Researcher: The target is a DUF6173 family protein from Clostridiaceae: MELNYLNASGKSAVTGNPPLKEILNAIQAFEQNLEEHQEIALKLGGFGQSLTMFAEEIQCINDNMILFKGVSPHGEACTLIQHISQVNFILAAVPKSRDAETARRIKFMI

The starting nanobody, numbered sequentially along its chain, is: QVQLVESGGGLVQTGGSLRLSCAASGRTSSLKTVGWFRQAPGKEREFVSSIYLITDLPFYANSVKGRFTISRDNAKNTVYLQMNSLKAEDTAVYYCAAADYSTGGGRYPSQWQYWGQGTQVTVSS

Backbone model:
Amino acid sequence: MELNYLNASGKSAVTGNPPLKEILNAIQAFEQNLEEHQEIALKLGGFGQSLTMFAEEIQCINDNMILFKGVSPHGEACTLIQHISQVNFILAAVPKSRDAETARRIKFMI
Amino acid sequence: QVQLVESGGGLVQTGGSLRLSCAASGRTSSLKTVGWFRQAPGKEREFVSSIYLITDLPFYANSVKGRFTISRDNAKNTVYLQMNSLKAEDTAVYYCAAADYSTGGGRYPSQWQYWGQGTQVTVSS
Repeated sequence: MELNYLNASGKSAVTGNPPLKEILNAIQAFEQNLEEHQEIALKLGGFGQSLTMFAEEIQCINDNMILFKGVSPHGEACTLIQHISQVNFILAAVPKSRDAETARRIKFMI
Repeated sequence: QVQLVESGGGLVQTGGSLRLSCAASGRTSSLKTVGWFRQAPGKEREFVSSIYLITDLPFYANSVKGRFTISRDNAKNTVYLQMNSLKAEDTAVYYCAAADYSTGGGRYPSQWQYWGQGTQVTVSS
């Protein structure tokens, strides 16, 4: 049986888009180095404030737009939409919530 | 619901090579990462290598970097660990492991849901 796993489920030609692959590689490398109780917070600045979201899913549109889906620190659903040439957020390793059984890991829907 | 079967272990001399295979079956479409751990007698299981299935991005423990290569063959639903320049300290039972999106895998055994039964690698001088 083929390991026709997540390539088929993502249905994306990530390997054919080097800038997208490099962004995903960086996120996956950051995730790989997390401690077991840590998860990723995305942080970016704009309009006088720093915004934080806890990323749960990454999705790509048309090979040049990345959607980051997750929740705010206040529990609100969030989507960050960025063109791959303008990605400018910080990945931060933060402790998971004490109420959470496990730390978040990102579902790559690409 | 995922079964992993390792093969390719055996006895080899120092400096030799082996290729381990991990054949996956069942509900493999939900898998995020596949990796290898090893356990020497009297020691805890330790991370060896892993691969993110969507990007093919590999990771290696420092002790095996430059000597081991993880790869996969989508057509055969199989992940490989090419082990070169083998040393006595590489002697261990090697386990294939897989993780779905909910836990994601990583450097810690608790982050992996599916495990093979292991294949013995013995490196002798």

Modeller: All structures and binding outcomes here are computer predictions, not measurements.

Researcher: What happens in the first trial, with L31I in the binder's CDR1 and Y108F in CDR3?

Modeller: The calculation has no real preference, so the starting sequence remains the working design. Neither residue at 31 makes lasting contact. Phenylalanine at 108 lacks the hydroxyl and loses the hydrogen bond to target E35, but still rests against E35 and E36. That bond appears dispensable.

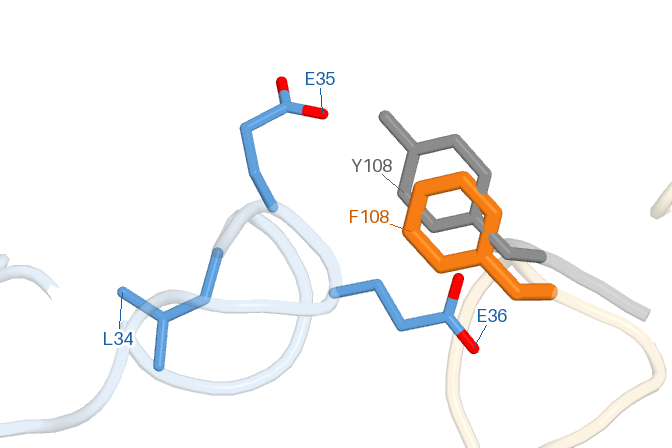
Y108F beside target L34, E35 and E36, with the old side chain gray, the new one orange and target residues blue. Each close-up shows one of several predicted models, with close polar atoms joined by dashes; only those that persist from model to model count as bonds in the text.

Researcher: How about K32D in CDR1 with I54L in CDR2?

Modeller: The pair is strongly disfavored, with no reliable binding pose. Binder K32 normally forms a salt bridge with target E31, hydrogen-bonds to the I106 backbone and leans on F108, while binder I54 sits against F108 and I110. Aspartate would plausibly repel E31, though the reshaped side chain at 54 may also contribute.

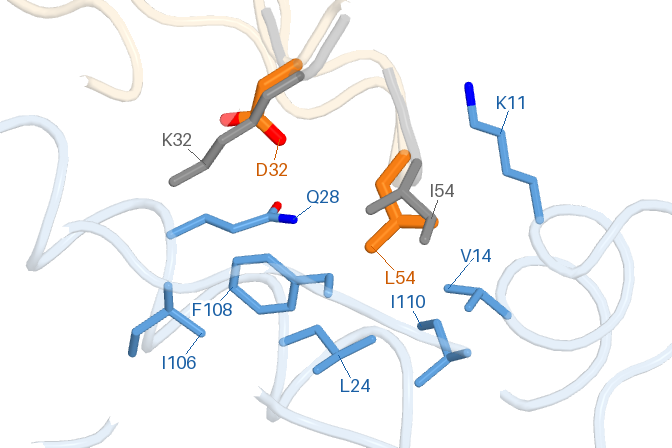
I54L and K32D near target V14, Q28, I106, F108 and I110.

Researcher: And G26V and S29T in CDR1, plus Y108V?

Modeller: The calculation is indifferent. V26 gains contact with target Y5, and position 29 stays uninvolved. V108 gives up the tyrosine's hold on target E35 and only grazes E36. Either the ring matters little or the new contact compensates.

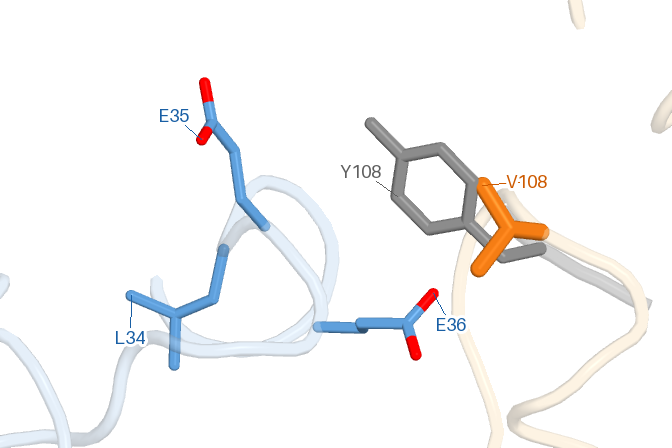
Y108V beside target L34, E35 and E36.

Researcher: What about K32N, with T103S and R107K in CDR3?

Modeller: That is disfavored by the calculation, and the binder shifts position. N32 loses the salt bridge to target E31. Binder R107 bonds to the backbone of target N33 and L34 and pairs with E35, whereas lysine merely brushes them, perhaps because it lacks arginine's broad array of hydrogen-bond donors. Position 103 skims target R105 either way. Either lost salt bridge could explain the decline.

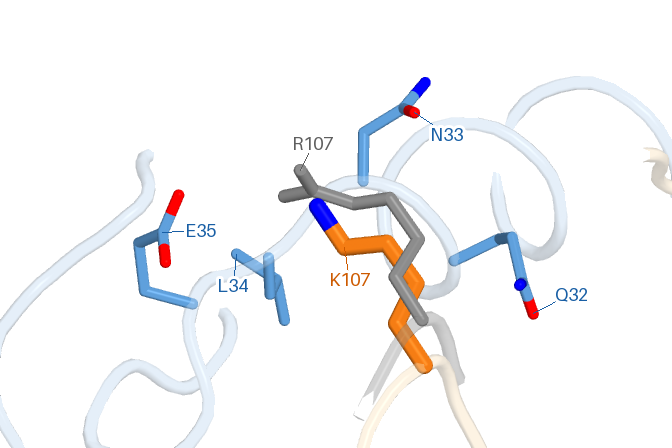
R107K beside target Q32, N33, L34 and E35.

Researcher: Suppose we combine L31Q, L53V in CDR2 and Y101H in CDR3.

Modeller: The prediction comes out about even, although the pose moves. Q31 has no regular partner, V53 loses a backbone hydrogen bond to target Y5, and H101 lies against target K107 as tyrosine does. A smaller ring seems adequate there.

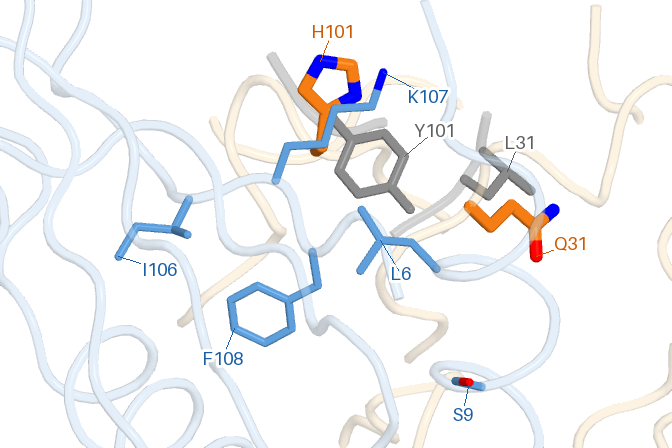
Y101H and L31Q with target L6, S9, I106, K107 and F108.

Researcher: What do D56F in CDR2 and S110Y in CDR3 do?

Modeller: They are heavily disfavored, and the model cannot place the binder with confidence. Binder D56 hardly reaches target Y5, but S110 hydrogen-bonds to target E36. Disrupting that short polar link is a possible cause, though either new ring could be responsible.

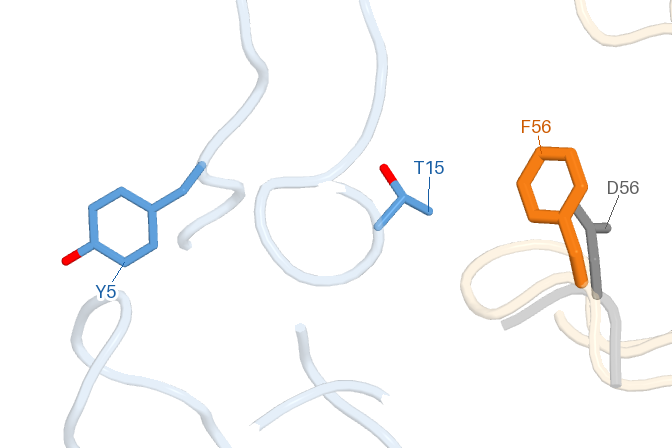
D56F near target Y5 and T15.

Researcher: What does Y101V do alone?

Modeller: It is neither favored nor disfavored. Valine exchanges the tyrosine's packing on target K107 for glancing contacts from I106 to M109. The pose adjusts, bringing binder Y52 onto target F108 and binder I54 onto V14, which may offset the loss.

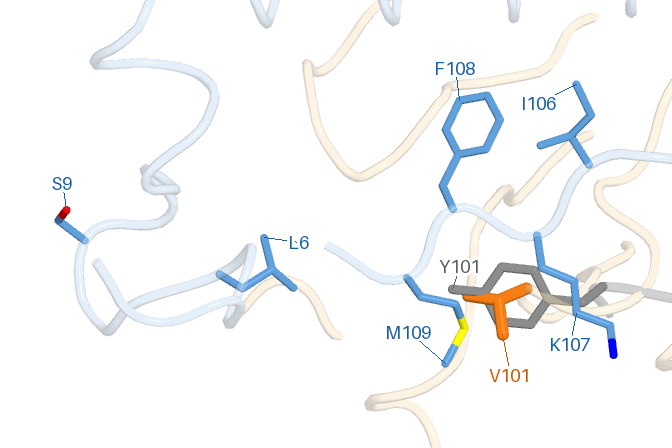
Y101V near target I106, K107, F108 and M109.

Researcher: And G26L and S29E, with T55I in CDR2?

Modeller: The calculation strongly disfavors them and finds no dependable pose. Binder positions 26 and 29 have little contact to lose, but T55 nestles against target L24 and Q28 and hydrogen-bonds to Q28. Isoleucine has no hydroxyl for that bond, making it a suspect, though the CDR1 substitutions are not cleared.

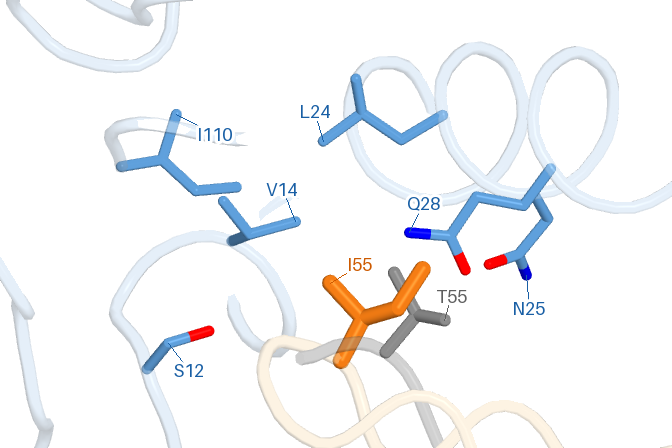
T55I near target L24, N25 and Q28.

Researcher: How does the binder fare with K32H, Y52H in CDR2 and S110L?

Modeller: This set is sharply disfavored, leaving no credible complex. Binder Y52 normally packs against target Q28 and bonds to its backbone and to E31. Shorter, mostly neutral histidine is a poor stand-in for K32 opposite E31, and leucine cannot reproduce the S110 bond to target E36. The effects cannot be separated.

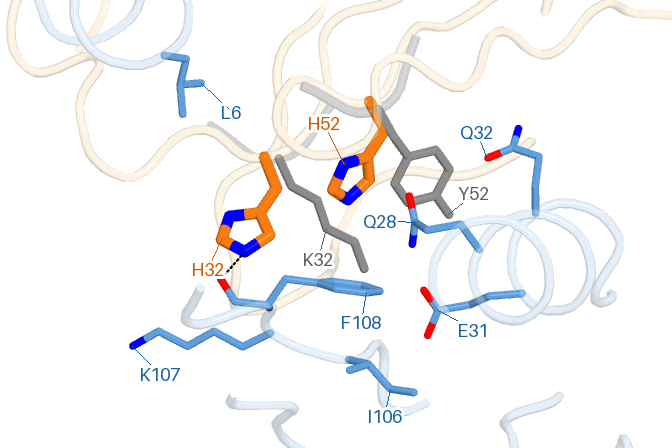
K32H and Y52H near target Q28, E31, I106 and F108.

Researcher: What about Y52G and L57P in CDR2, with S110G?

Modeller: The calculation disfavors this by a wide margin, with no convincing pose. The glycines remove the side chains that meet target Q28, E31 and E36. Proline replaces a leucine lying against target N25 and Q28, and may also distort the loop.

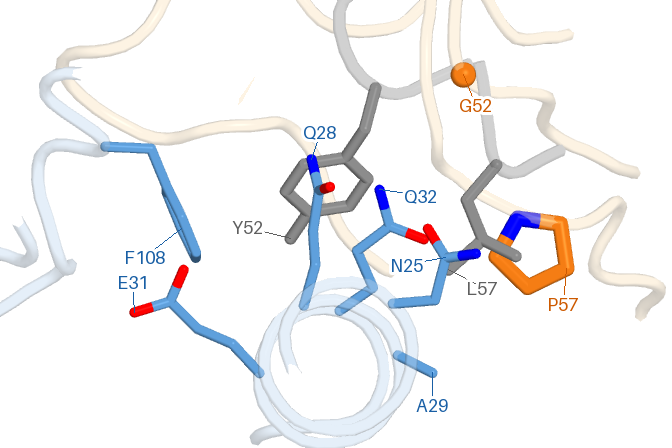
L57P and Y52G near target N25, Q28, A29 and E31.

Researcher: What happens with just Q111L, in CDR3?

Modeller: It is favored by the calculation and becomes the working design. Leucine packs against target E36, as glutamine does. Elsewhere, binder T55 gains contact with target K21 and a hydrogen bond to N25, while Y52 loses its bond to E31 and R107 its bond to L34. Similar rearrangements accompany neutral trials, so the contacts do not clearly explain the gain.

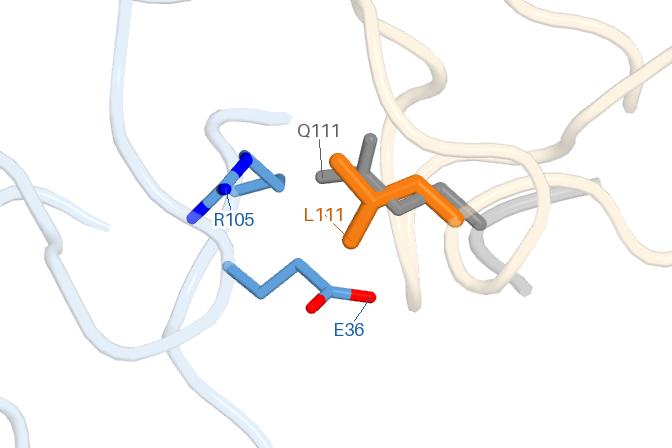
Q111L beside target E36 and R105.

Researcher: On that background, what do T55I and T103S do?

Modeller: They are strongly disfavored, and the pose changes. Binder T55 now lies along target K21, L24 and N25, hydrogen-bonding to N25 and Q28. Isoleucine loses both bonds and settles against Q28 and F108 instead. Position 103 remains marginal beside target R105, so I suspect the lost threonine at 55, although it is not isolated.

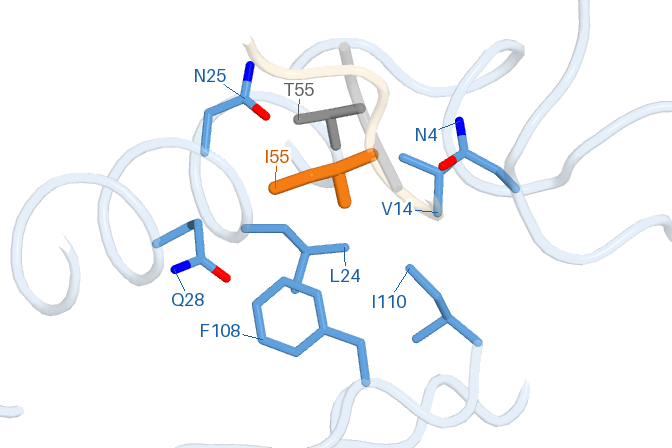
T55I near target L24, N25, Q28 and F108.

Researcher: And L53I, with L111R and Q113A in CDR3?

Modeller: The calculation favors these, and all three enter the working design. Binder positions 53 and 113 have no persistent contact before or after. R111 keeps the packing on target E36, extends to R105 and hydrogen-bonds to the A103 backbone. Binder R107 also adds backbone bonds to target Q32 and L34. Arginine's reach may outweigh the repulsion from target R105, but the credit belongs to the set.

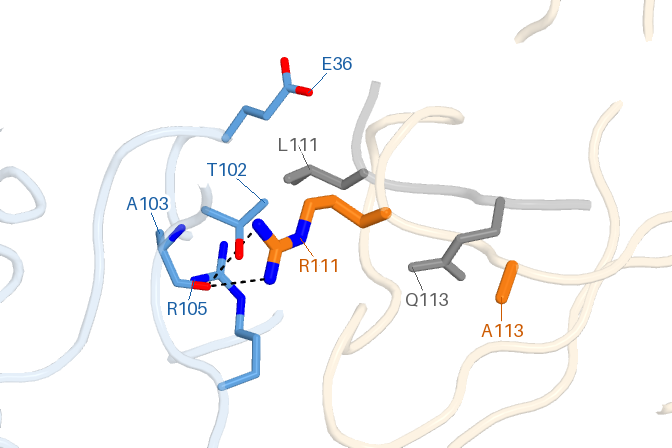
L111R and Q113A with target E36, T102, A103 and R105.

Researcher: What comes of Y52T with Y101W?

Modeller: The pair is favored and carried forward. By now binder Y52 only packs against target Q28, and threonine keeps that contact while adding a hydrogen bond to it. Tryptophan's larger ring spreads from target K107 onto I106 and F108, probably covering more nonpolar surface. Either or both could supply the predicted gain.

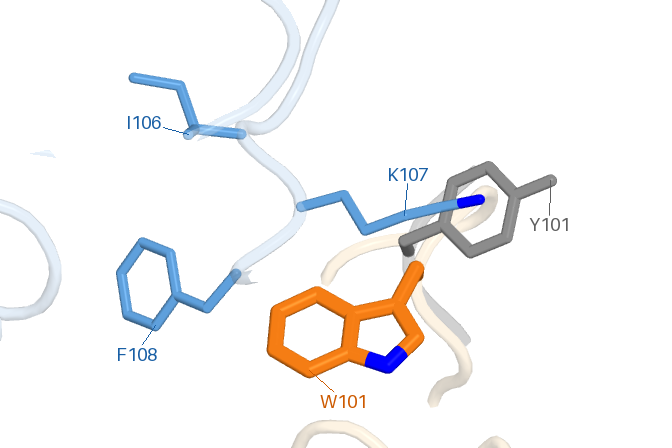
Y101W beside target I106, K107 and F108.

Researcher: How about K32H with T55Y?

Modeller: The calculation strongly disfavors them, and no trustworthy pose emerges. Histidine would likely forfeit the salt bridge to target E31. Tyrosine has a hydroxyl, but probably holds it too far out to repeat threonine's bonds to target N25 and Q28.

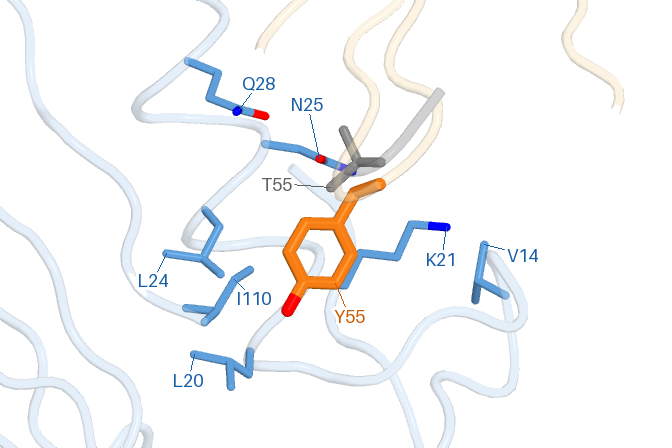
T55Y near target K21, L24, N25 and Q28.

Researcher: And T52F with R111Y?

Modeller: Together they are disfavored. Y111 bonds to the backbone of target E36 and A103, packs more widely than arginine and removes the like-charge pairing with R105. F52 reaches target F108 but cannot hydrogen-bond to Q28, and binder T55 loses its Q28 bond too. Those polar losses may outweigh the added packing, though losing arginine could also matter.

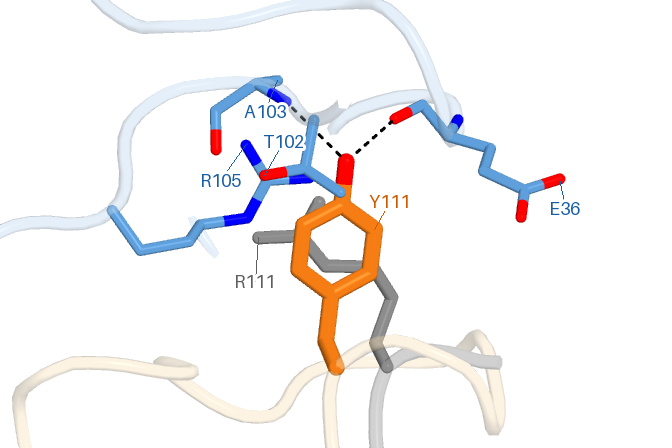
R111Y beside target E36, T102, A103 and R105.

Researcher: What about T55S, with G106H and Y108K in CDR3?

Modeller: These are heavily disfavored, with no well-defined pose. Serine keeps the hydroxyl but drops threonine's methyl group, which may help it sit against target K21 and N25. Histidine adds bulk where glycine just skirts target Q32, and lysine replaces the ring lying on E35 and E36. Although lysine complements those acids in charge, the combination does not benefit, and the cause is unresolved.

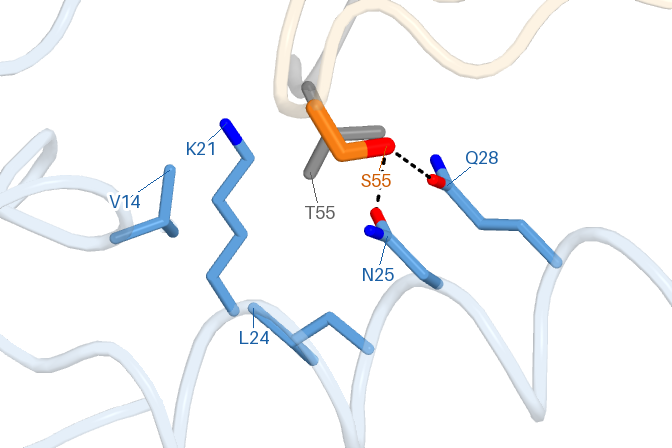
T55S near target K21, L24, N25 and Q28.

Researcher: What does I54V do by itself?

Modeller: The calculation finds little difference, so isoleucine stays. Valine retains target F108, loses V14 and I110, and picks up Y5, while binder T55 regains L24. The smaller branched side chain appears to be an even trade.

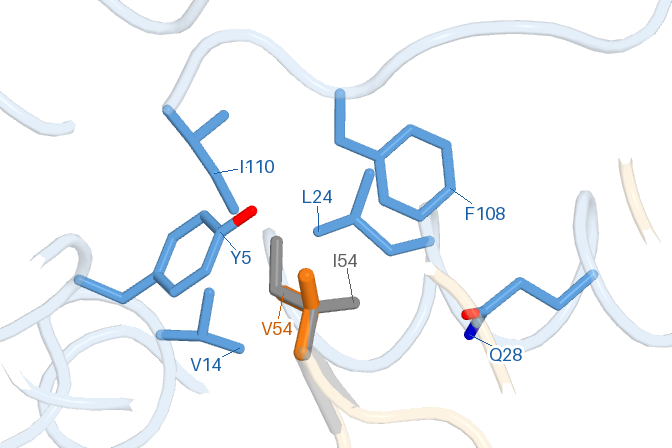
I54V near target Y5, V14, F108 and I110.

Researcher: Which design comes out best overall?

Modeller: The one carrying Y52T, L53I, Y101W, Q111R and Q113A. The calculation strongly favors it over the start, and its predicted interface is confident. Its sequence is: QVQLVESGGGLVQTGGSLRLSCAASGRTSSLKTVGWFRQAPGKEREFVSSITIITDLPFYANSVKGRFTISRDNAKNTVYLQMNSLKAEDTAVYYCAAADWSTGGGRYPSRWAYWGQGTQVTVSS

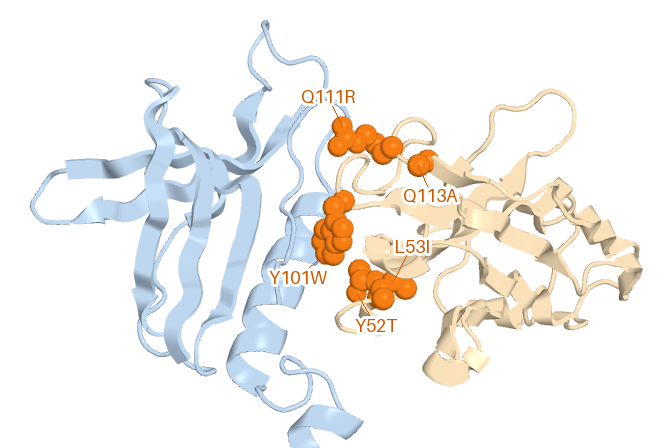
The final complex, with the target pale blue, the binder pale orange and side chains that differ from the start as orange spheres.

Researcher: So what does this target want from a binder?

Modeller: Along the target's helical stretch from K21 to Q32, the predictions favor short hydrogen-bonding side chains supported by packing. Binder T52 and T55 bond to Q28, T55 also bonds to N25, and L57 and F59 lie alongside. Binder K32 supplies the positive charge for target E31.

On the nonpolar surface around target F108, they favor a branched hydrophobe at binder 54, either isoleucine or valine, and a broad ring at 101, where tryptophan arrives together with T52.

Around target E35 and E36, the preferred design uses R107 for a salt bridge and backbone bonds, S110 for a hydrogen bond, and R111 to reach A103 and R105. Binder Y108 also rests here, though phenylalanine and valine are tolerated in the combinations tried.

The predictions argue against replacing binder K32, T55 or S110, since every trial that does so is disfavored, and give reason for caution at R107. Each of those trials includes other substitutions, so the individual roles remain inferences. They also discourage adding packing at the expense of the hydrogen bonds to target N25 and Q28.